The target was a group 1 truncated hemoglobin from Marinicauda, a compact, mostly helical protein. Its binding site was a largely nonpolar cleft between helices, lined with aromatic and aliphatic side chains and bordered by histidines and charged residues.

Target sequence: MTTIYDRYGGFAKLRKVISDFYERVLDDQRLSPFFEHIEMARLIDHQTKFIASITGGPASFTNSQLQRAHARLGITSGDFRAVVQLLEETFEDHGFESADIAQVMREVRQREGYIVSADVKSDA

Starting binder, a 69-residue minibinder: SNYPLRDEFYFSLLIFYVSLVRNRPSNYEELIKEFFDAYKKMAGDDEEFKEELEKIEEHVFKNVKKLYQ

This is the structural model for those sequences.
Amino acid sequence: MTTIYDRYGGFAKLRKVISDFYERVLDDQRLSPFFEHIEMARLIDHQTKFIASITGGPASFTNSQLQRAHARLGITSGDFRAVVQLLEETFEDHGFESADIAQVMREVRQREGYIVSADVKSDA
Amino acid sequence: SNYPLRDEFYFSLLIFYVSLVRNRPSNYEELIKEFFDAYKKMAGDDEEFKEELEKIEEHVFKNVKKLYQ
Repeated sequence: MTTIYDRYGGFAKLRKVISDFYERVLDDQRLSPFFEHIEMARLIDHQTKFIASITGGPASFTNSQLQRAHARLGITSGDFRAVVQLLEETFEDHGFESADIAQVMREVRQREGYIVSADVKSDA
Repeated sequence: SNYPLRDEFYFSLLIFYVSLVRNRPSNYEELIKEFFDAYKKMAGDDEEFKEELEKIEEHVFKNVKKLYQ
């Protein structure tokens, strides 16, 4: 069985997608000042490894630890969706087939329950 | 270098920072401290990652405070 990771050129291709994703993040003037002092190559490498792991790589961290870490932070579904939509658009622009993009996005959206706060009843 | 916690951290950090920019909670200082304390605890004996977390936490505080002005 061939994974999305293998079919699209592995780490190097995913890294190009993630690099472009962060270029788009940096176009938002509210976000970009934070990243001025971040080692972006290192950040992009780690983010690429994360996406690689959910597209066919090993997972080694428990979901309950992640949920506890985020439970009371006030992160809304709208916050999560804003990030995920931009990531999805970037995959589309890099020539991924729509069925494969849908699969990647399903895996990414499974993280919503671990990141979005249980206490939030509405989002803006 | 291939520590899964570090890999997941940057995805969570981006989403958390977006939430601070969008929601501007009055208790943002407490939330930032809580986020980073949780990751420092999960980092265990990875002192390099803990040092990185402390540096990033300072940047988050400074940028959020400036943005909220």

Every verdict on binding here came from a prediction of the interface, so structures and outcomes alike were computed rather than measured.

In the starting model, the binder's first helix lay along the cleft, setting Phe11, Leu14 and Ile15 among nonpolar target residues such as Phe21, Phe50, Phe80 and Val83. The second helix flanked target His70 and Leu73, and the third flanked target Phe34 and His37. Each design made two changes to the parent sequence, meaning the best binder up to that point.

## Design 1: positions 8 and 21

Glu8Asp + Val21Glu lowered the predicted affinity. In the first helix, Asp8 traded contact with target Phe50 and Leu66 for a salt bridge to target Arg111, while Glu21 lay against target Arg30, Leu31 and Phe34. Lost packing or a charge beside nonpolar groups may have outweighed the new bridge. The starting binder remained the parent sequence.

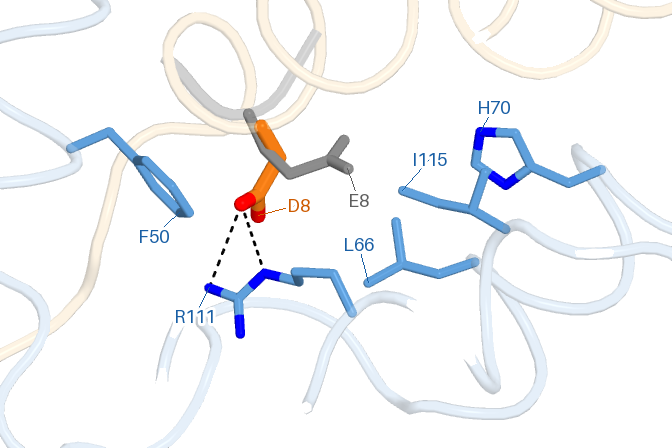
Glu8Asp, with the old side chain gray, the new one orange, and target residues including Phe50, Leu66 and Arg111 blue. Throughout, dashed lines are the polar contacts of just the one model drawn; the text follows the consensus of the predictions, so the two can differ.

## Design 2: positions 17 and 59

With Tyr17Phe + His59Glu, the binder was more likely to bind, by the model, and both changes were carried forward. Without its hydroxyl, the ring at position 17 left target Leu31, kept Phe34 and reached Phe35 and Ile38, a nonpolar patch that plausibly suited phenylalanine. In the third helix, Glu59 kept target His37 but lost Phe34. Neither change could be credited alone.

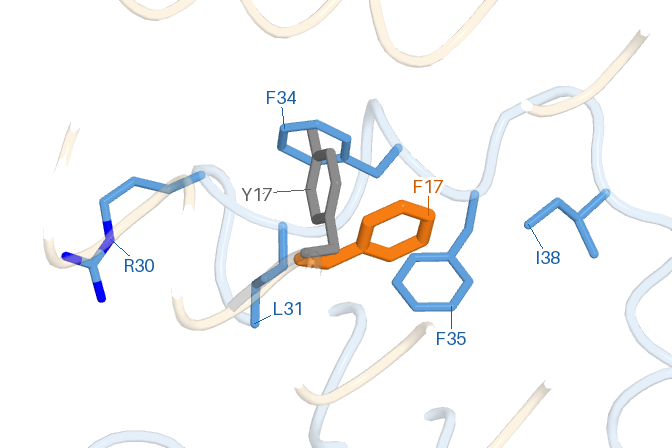
Tyr17Phe beside target Leu31, Phe34, Phe35 and Ile38.

## Design 3: positions 17 and 19

Phe17Leu + Ser19Asn left the predicted affinity about the same, and the parent sequence stood. Leu17 still met target Phe34 and Phe35 but no longer Ile38. Further along the first helix, Asn19 added hydrogen bonds to target Asp79 and the Gly74 backbone. A polar gain may have offset a packing loss, or neither mattered much.

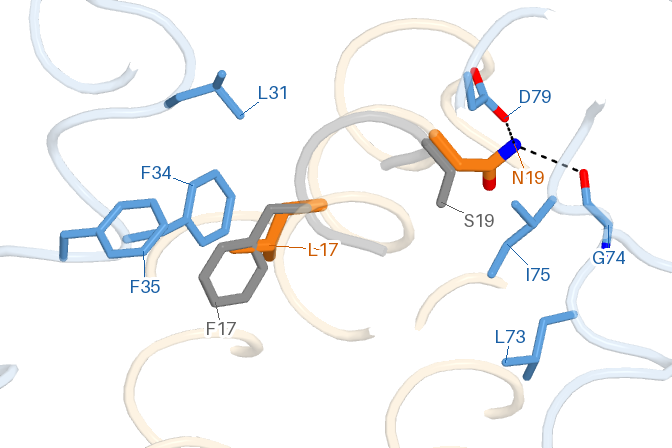
Phe17Leu + Ser19Asn with target Phe34, Phe35, Gly74 and Asp79.

## Design 4: positions 10 and 21

Tyr10His + Val21Thr made the binder less likely to bind, by the model. Binder His10 kept tyrosine's target neighbors, Leu43, His46 and Gln47, although its smaller, more polar ring may have covered them less well. Thr21, which has a hydroxyl where valine has a methyl, lost contact with target Leu31.

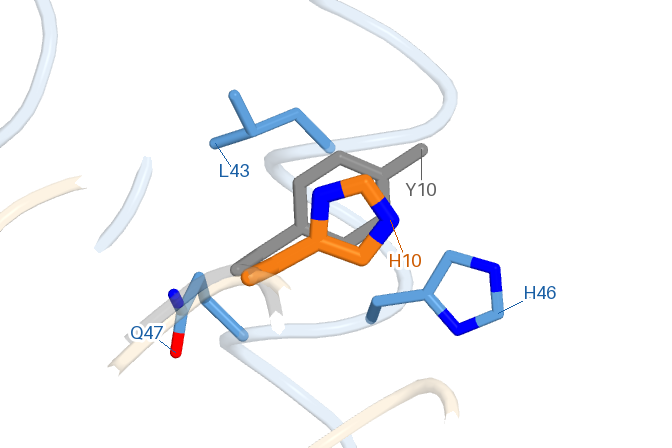
Tyr10His near target Leu43, His46 and Gln47.

## Design 5: positions 10 and 60

After Tyr10Gly + Val60Phe, predicted affinity was far lower. Gly10 made a backbone hydrogen bond to target Tyr22 but had no side chain to cover target Leu43, His46 and Gln47. Glycine also tends to destabilize helices. In the third helix, Phe60 only grazed target Phe34 and Ile38, whereas valine had rested against Phe34. Either change could have contributed.

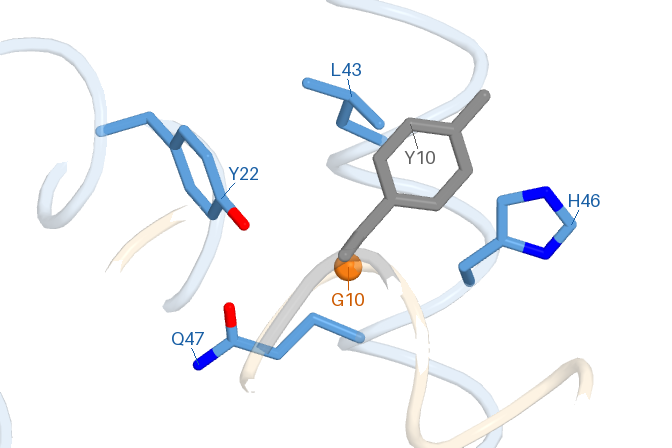
Tyr10Gly with target Tyr22, Leu43, His46 and Gln47.

## Design 6: positions 64 and 67

Val64Ile + Leu67Val made little difference to predicted affinity and was not kept. Near the end of the third helix, both positions stayed on target Phe34, and position 67 exchanged target Arg30 for Pro33. This edge of the interface seemed to tolerate modest swaps among aliphatic side chains.

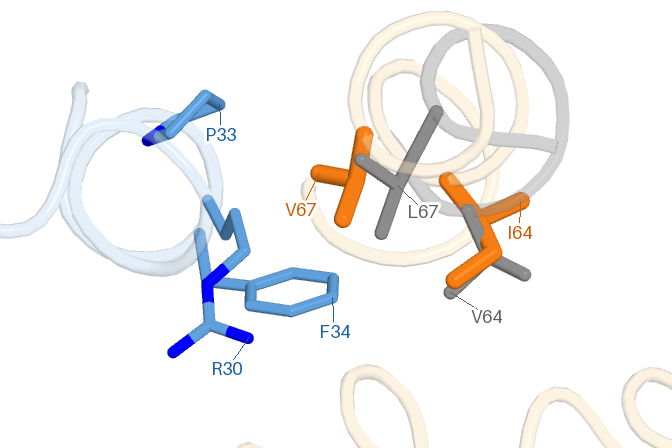
Val64Ile + Leu67Val beside target Arg30, Pro33 and Phe34.

## Design 7: positions 39 and 63

Tyr39Phe + Asn63Thr gave a higher predicted affinity and became the parent sequence. In the second helix, Phe39 gave up tyrosine's hydrogen bond to target His70 and settled against target Leu66. Thr63 lost a hydrogen bond to the backbone of target Pro33 but stayed against Pro33 and Phe34. Interface hydrogen bonds must repay the cost of stripping water from polar groups, so less polar side chains may have been the better bargain here.

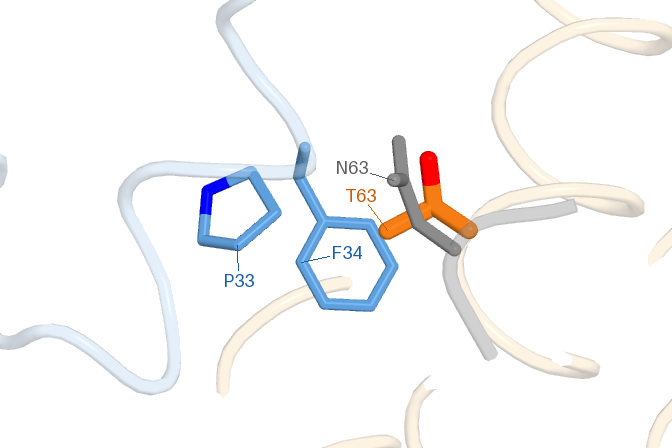
Asn63Thr next to target Pro33 and Phe34.

## Design 8: positions 10 and 21

The binder carrying Tyr10His + Val21Ile was less likely to bind, by the model. His10 still touched target Leu43, His46 and Gln47, and Ile21 kept valine's target partners, Arg30, Leu31 and Phe34, so these contacts did not explain the drop. Histidine was the change shared with design 4, which made it a suspect.

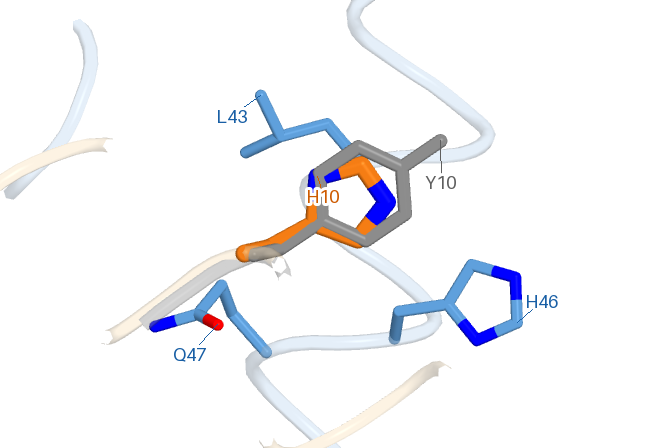
Tyr10His among target Leu43, His46 and Gln47.

## Design 9: positions 12 and 59

Ser12Asp + Glu59His raised the predicted affinity, and both changes entered the parent sequence. In the first helix, Asp12 kept serine's hydrogen bond to target His70, and a carboxylate may have been the stronger partner. The restored His59 hydrogen-bonded to the backbone of target Pro33 and touched Phe34, Glu36 and His37, whereas glutamate had engaged only His37. This hinted that design 2 owed its gain to Phe17.

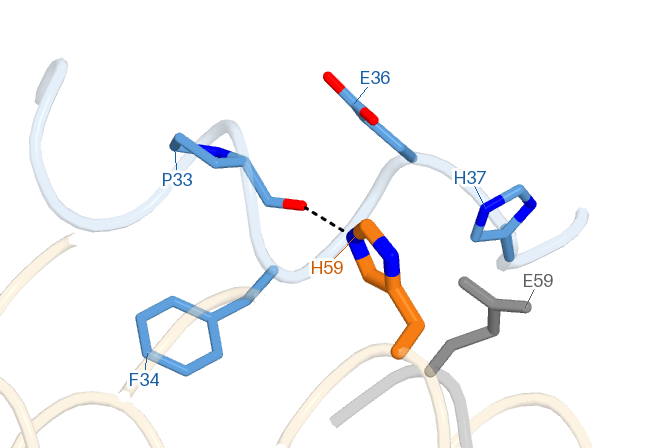
Glu59His with target Pro33, Phe34, Glu36 and His37.

## Design 10: positions 17 and 18

Phe17Trp + Val18Tyr left the binder much less likely to bind, by the model. Trp17 reached nothing beyond target Phe34 and Phe35, while Tyr18 kept target Leu31 and Val83 and exchanged Asp79 for Ala82. Binder Asn23 lost its hydrogen bond to target Gly74, suggesting that the added bulk had shifted the first helix.

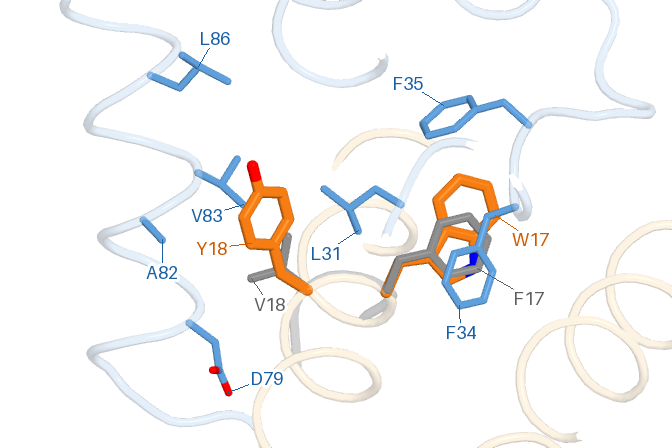
Phe17Trp + Val18Tyr among target Leu31, Phe34, Phe35, Ala82 and Val83.

## Design 11: positions 15 and 21

For Ile15Ser + Val21Leu, predicted affinity was much lower. Ile15 had nestled among target Phe80, Val83 and Ile115, whereas serine touched only Ile75. A small polar residue probably left this nonpolar pocket underfilled. Leu21 also lost target Phe34, so it may have shared the blame.

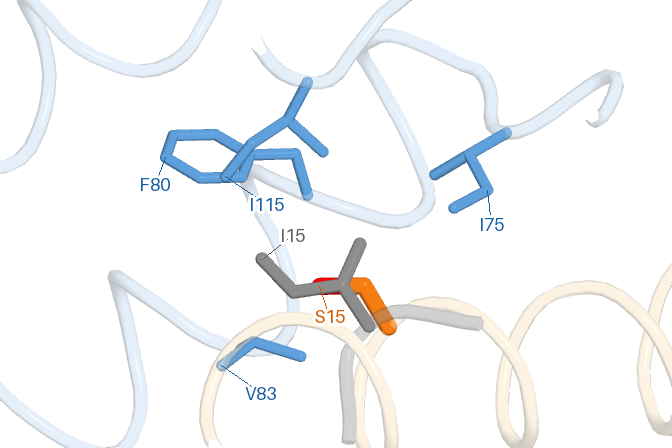
Ile15Ser with target Ile75, Phe80, Val83 and Ile115.

## Design 12: positions 59 and 67

His59Met + Leu67Trp reduced the predicted affinity. Met59 retained only target His37, and its side chain could not donate histidine's hydrogen bond to the Pro33 backbone. Trp67 left target Phe34 for Gln29, Arg30 and Pro33. Both positions thus let go of Phe34, which may have loosened the third helix's hold.

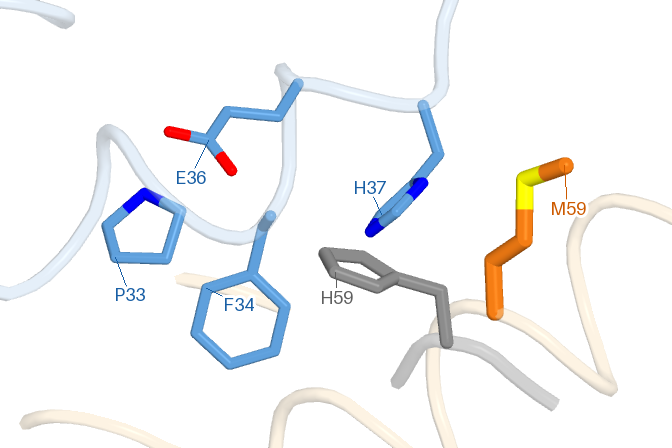
His59Met beside target Pro33, Phe34, Glu36 and His37.

## Design 13: positions 23 and 63

With Asn23Tyr + Thr63Phe, the binder was far less likely to bind, by the model. Asn23 had hydrogen-bonded to target Gly74 and Asp79, and Thr63 had rested on target Pro33 and Phe34. Large rings may not have fitted, but the model could not place this binder reliably, so there were no new contacts to interpret.

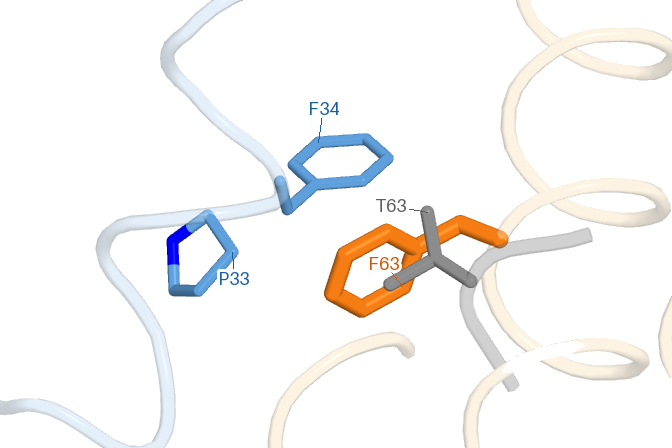
Thr63Phe with target Pro33 and Phe34.

## Design 14: positions 8 and 31

Glu8Phe + Leu31Phe was about as likely to bind as the parent sequence, by the model, and was not adopted. Glu8 had only skimmed the target in this parent, whereas Phe8 lay against target Phe50, Phe61, Leu66 and Arg111. In the second helix, Phe31 simply took leucine's place on target Leu73. Extra contact did not guarantee a predicted gain.

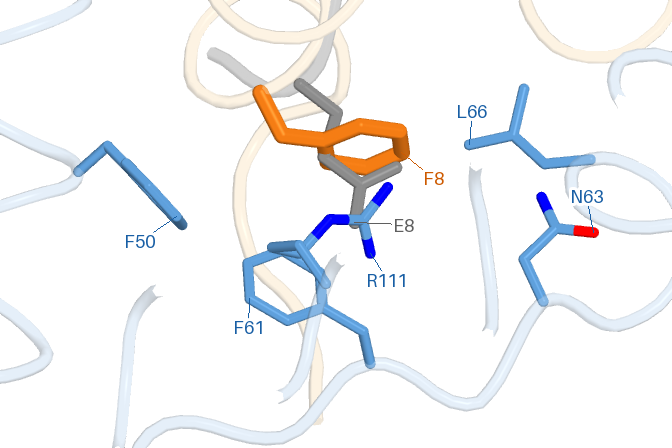
Glu8Phe among target Phe50, Phe61, Leu66 and Arg111.

## Design 15: positions 23 and 38

Asn23Val + Ala38Pro had a lower predicted affinity than the parent sequence. At the end of the first helix, valine could not reproduce asparagine's hydrogen bonds to target Asp79 and the Gly74 backbone. Pro38 made fuller contact than alanine, meeting target Ala69 and His70, but proline lacks a backbone amide hydrogen and may have strained the second helix.

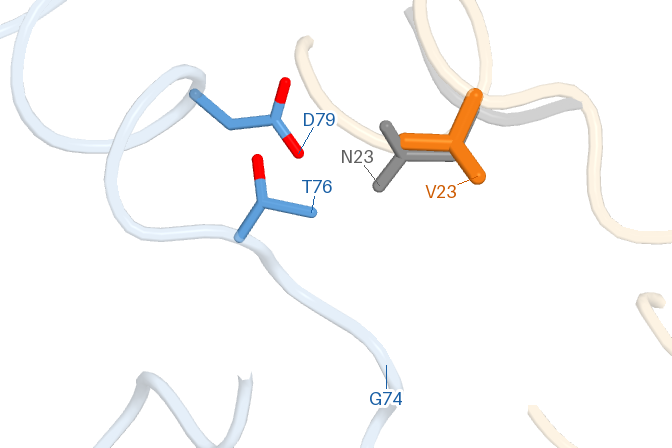
Asn23Val near target Gly74, Thr76 and Asp79.

## Design 16: positions 19 and 39

Ser19Asp + Phe39Tyr made binding less likely, by the model. Asp19 lost target Ile75 and put a negative charge close to target Asp79, where repulsion was likely. Tyr39 regained its hydrogen bond to target His70 but left Leu66, undoing part of design 7.

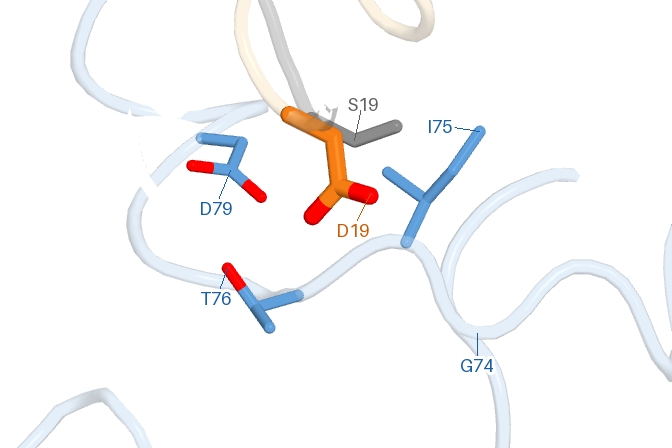
Ser19Asp beside target Ile75 and Asp79.

## Design 17: positions 16 and 34

Following Phe16Ala + Glu34Lys, predicted affinity fell. Binder Phe16 had leaned on target Ile75, which alanine's methyl group could scarcely reach. Binder position 34 made only glancing contact around target Arg72 with either charge, so the missing ring seemed the likelier cause.

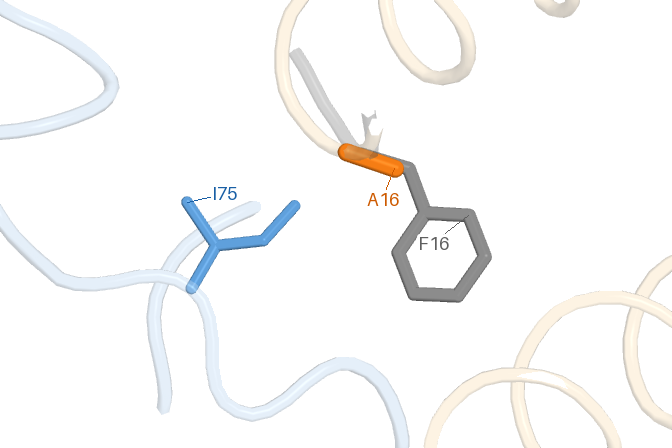
Phe16Ala next to target Ile75.

## Design 18: positions 10 and 17

Tyr10His + Phe17Tyr yielded a binder less likely to bind, by the model. Tyr17 added hydrogen bonds to the backbone of target Leu31 and Phe34, and His10 touched target Gln47 as well as Leu43 and His46. These gains did not explain the result, though elsewhere binder Phe11 lost its packing against target Gln47, and binder Leu14 lost target Val25. The outcome echoed the earlier His10 designs.

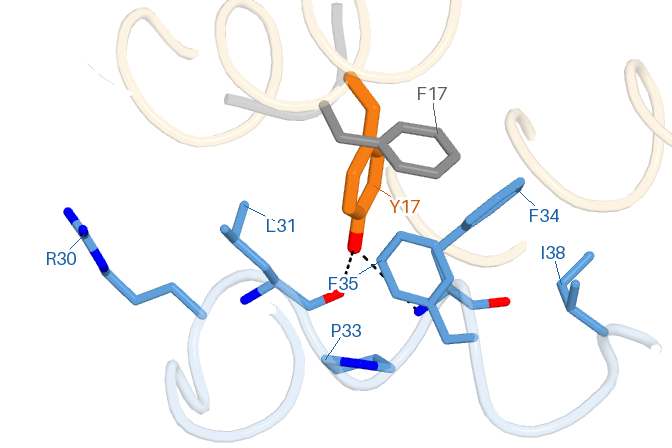
Phe17Tyr with target Leu31, Phe34 and Phe35.

## Design 19: positions 17 and 59

Phe17Lys + His59Met lowered the predicted affinity. Lys17 kept target Phe34 but lost Phe35, and its charge was probably unwelcome on that nonpolar patch. As in design 12, Met59 touched only target His37 and forfeited the hydrogen bond to the Pro33 backbone.

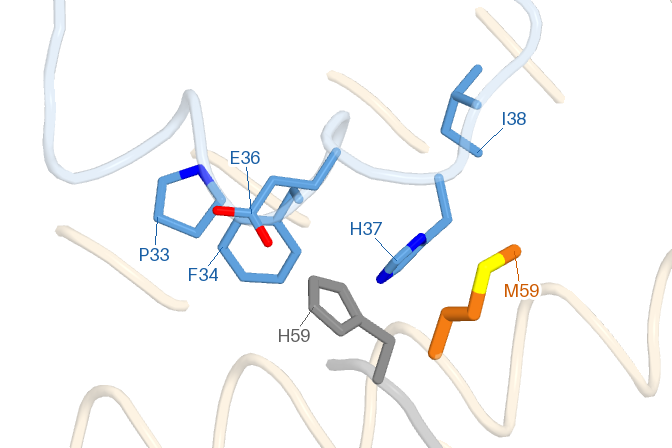
His59Met with target Pro33, Phe34, His37 and Ile38.

## The final sequence and its lessons

Design 9 was the best overall, with a predicted affinity far higher than the starting binder's. It carried Ser12Asp + Tyr17Phe + Tyr39Phe + Asn63Thr, position 59 having returned to histidine.

Final sequence: SNYPLRDEFYFDLLIFFVSLVRNRPSNYEELIKEFFDAFKKMAGDDEEFKEELEKIEEHVFKTVKKLYQ

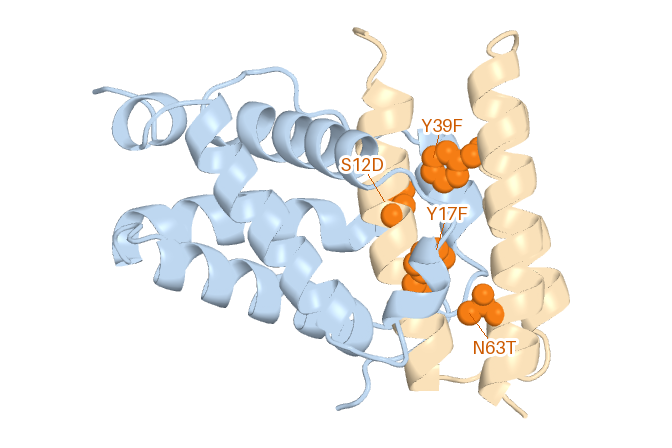
The final complex, with the target pale blue, the binder pale orange, and side chains that differ from the start as orange spheres.

The predictions favored a nonpolar first helix fitted closely to the cleft. Binder Phe11 and Leu14 were central to the confidently modelled interface, though never varied. Because changes came in pairs, the other preferences were inferences: Tyr10 against target Leu43 and His46, Ile15 among target Phe80, Val83 and Ile115, Phe16 on target Ile75, and compact valines at binder positions 18 and 21. Position 17 suited phenylalanine, or perhaps leucine, against target Phe34 and Phe35.

Around that core, the model favored selective polar contacts: binder Asp12 with target His70, binder Arg22 and Asn23 with target Asp79, and binder His59 with the backbone of target Pro33. Binder Phe39 and Thr63 together fared better than their hydrogen-bonding predecessors, and aliphatic residues along the third helix covered target Phe34.

Among binder changes, the predictions argued against shrinking positions 10, 15 or 16, introducing large rings at 18, 23, 60 or 63, and putting glycine or proline inside a helix. They also disfavored methionine at 59, lysine at 17, glutamate at 21, and an acid at 19 facing the target's Asp79.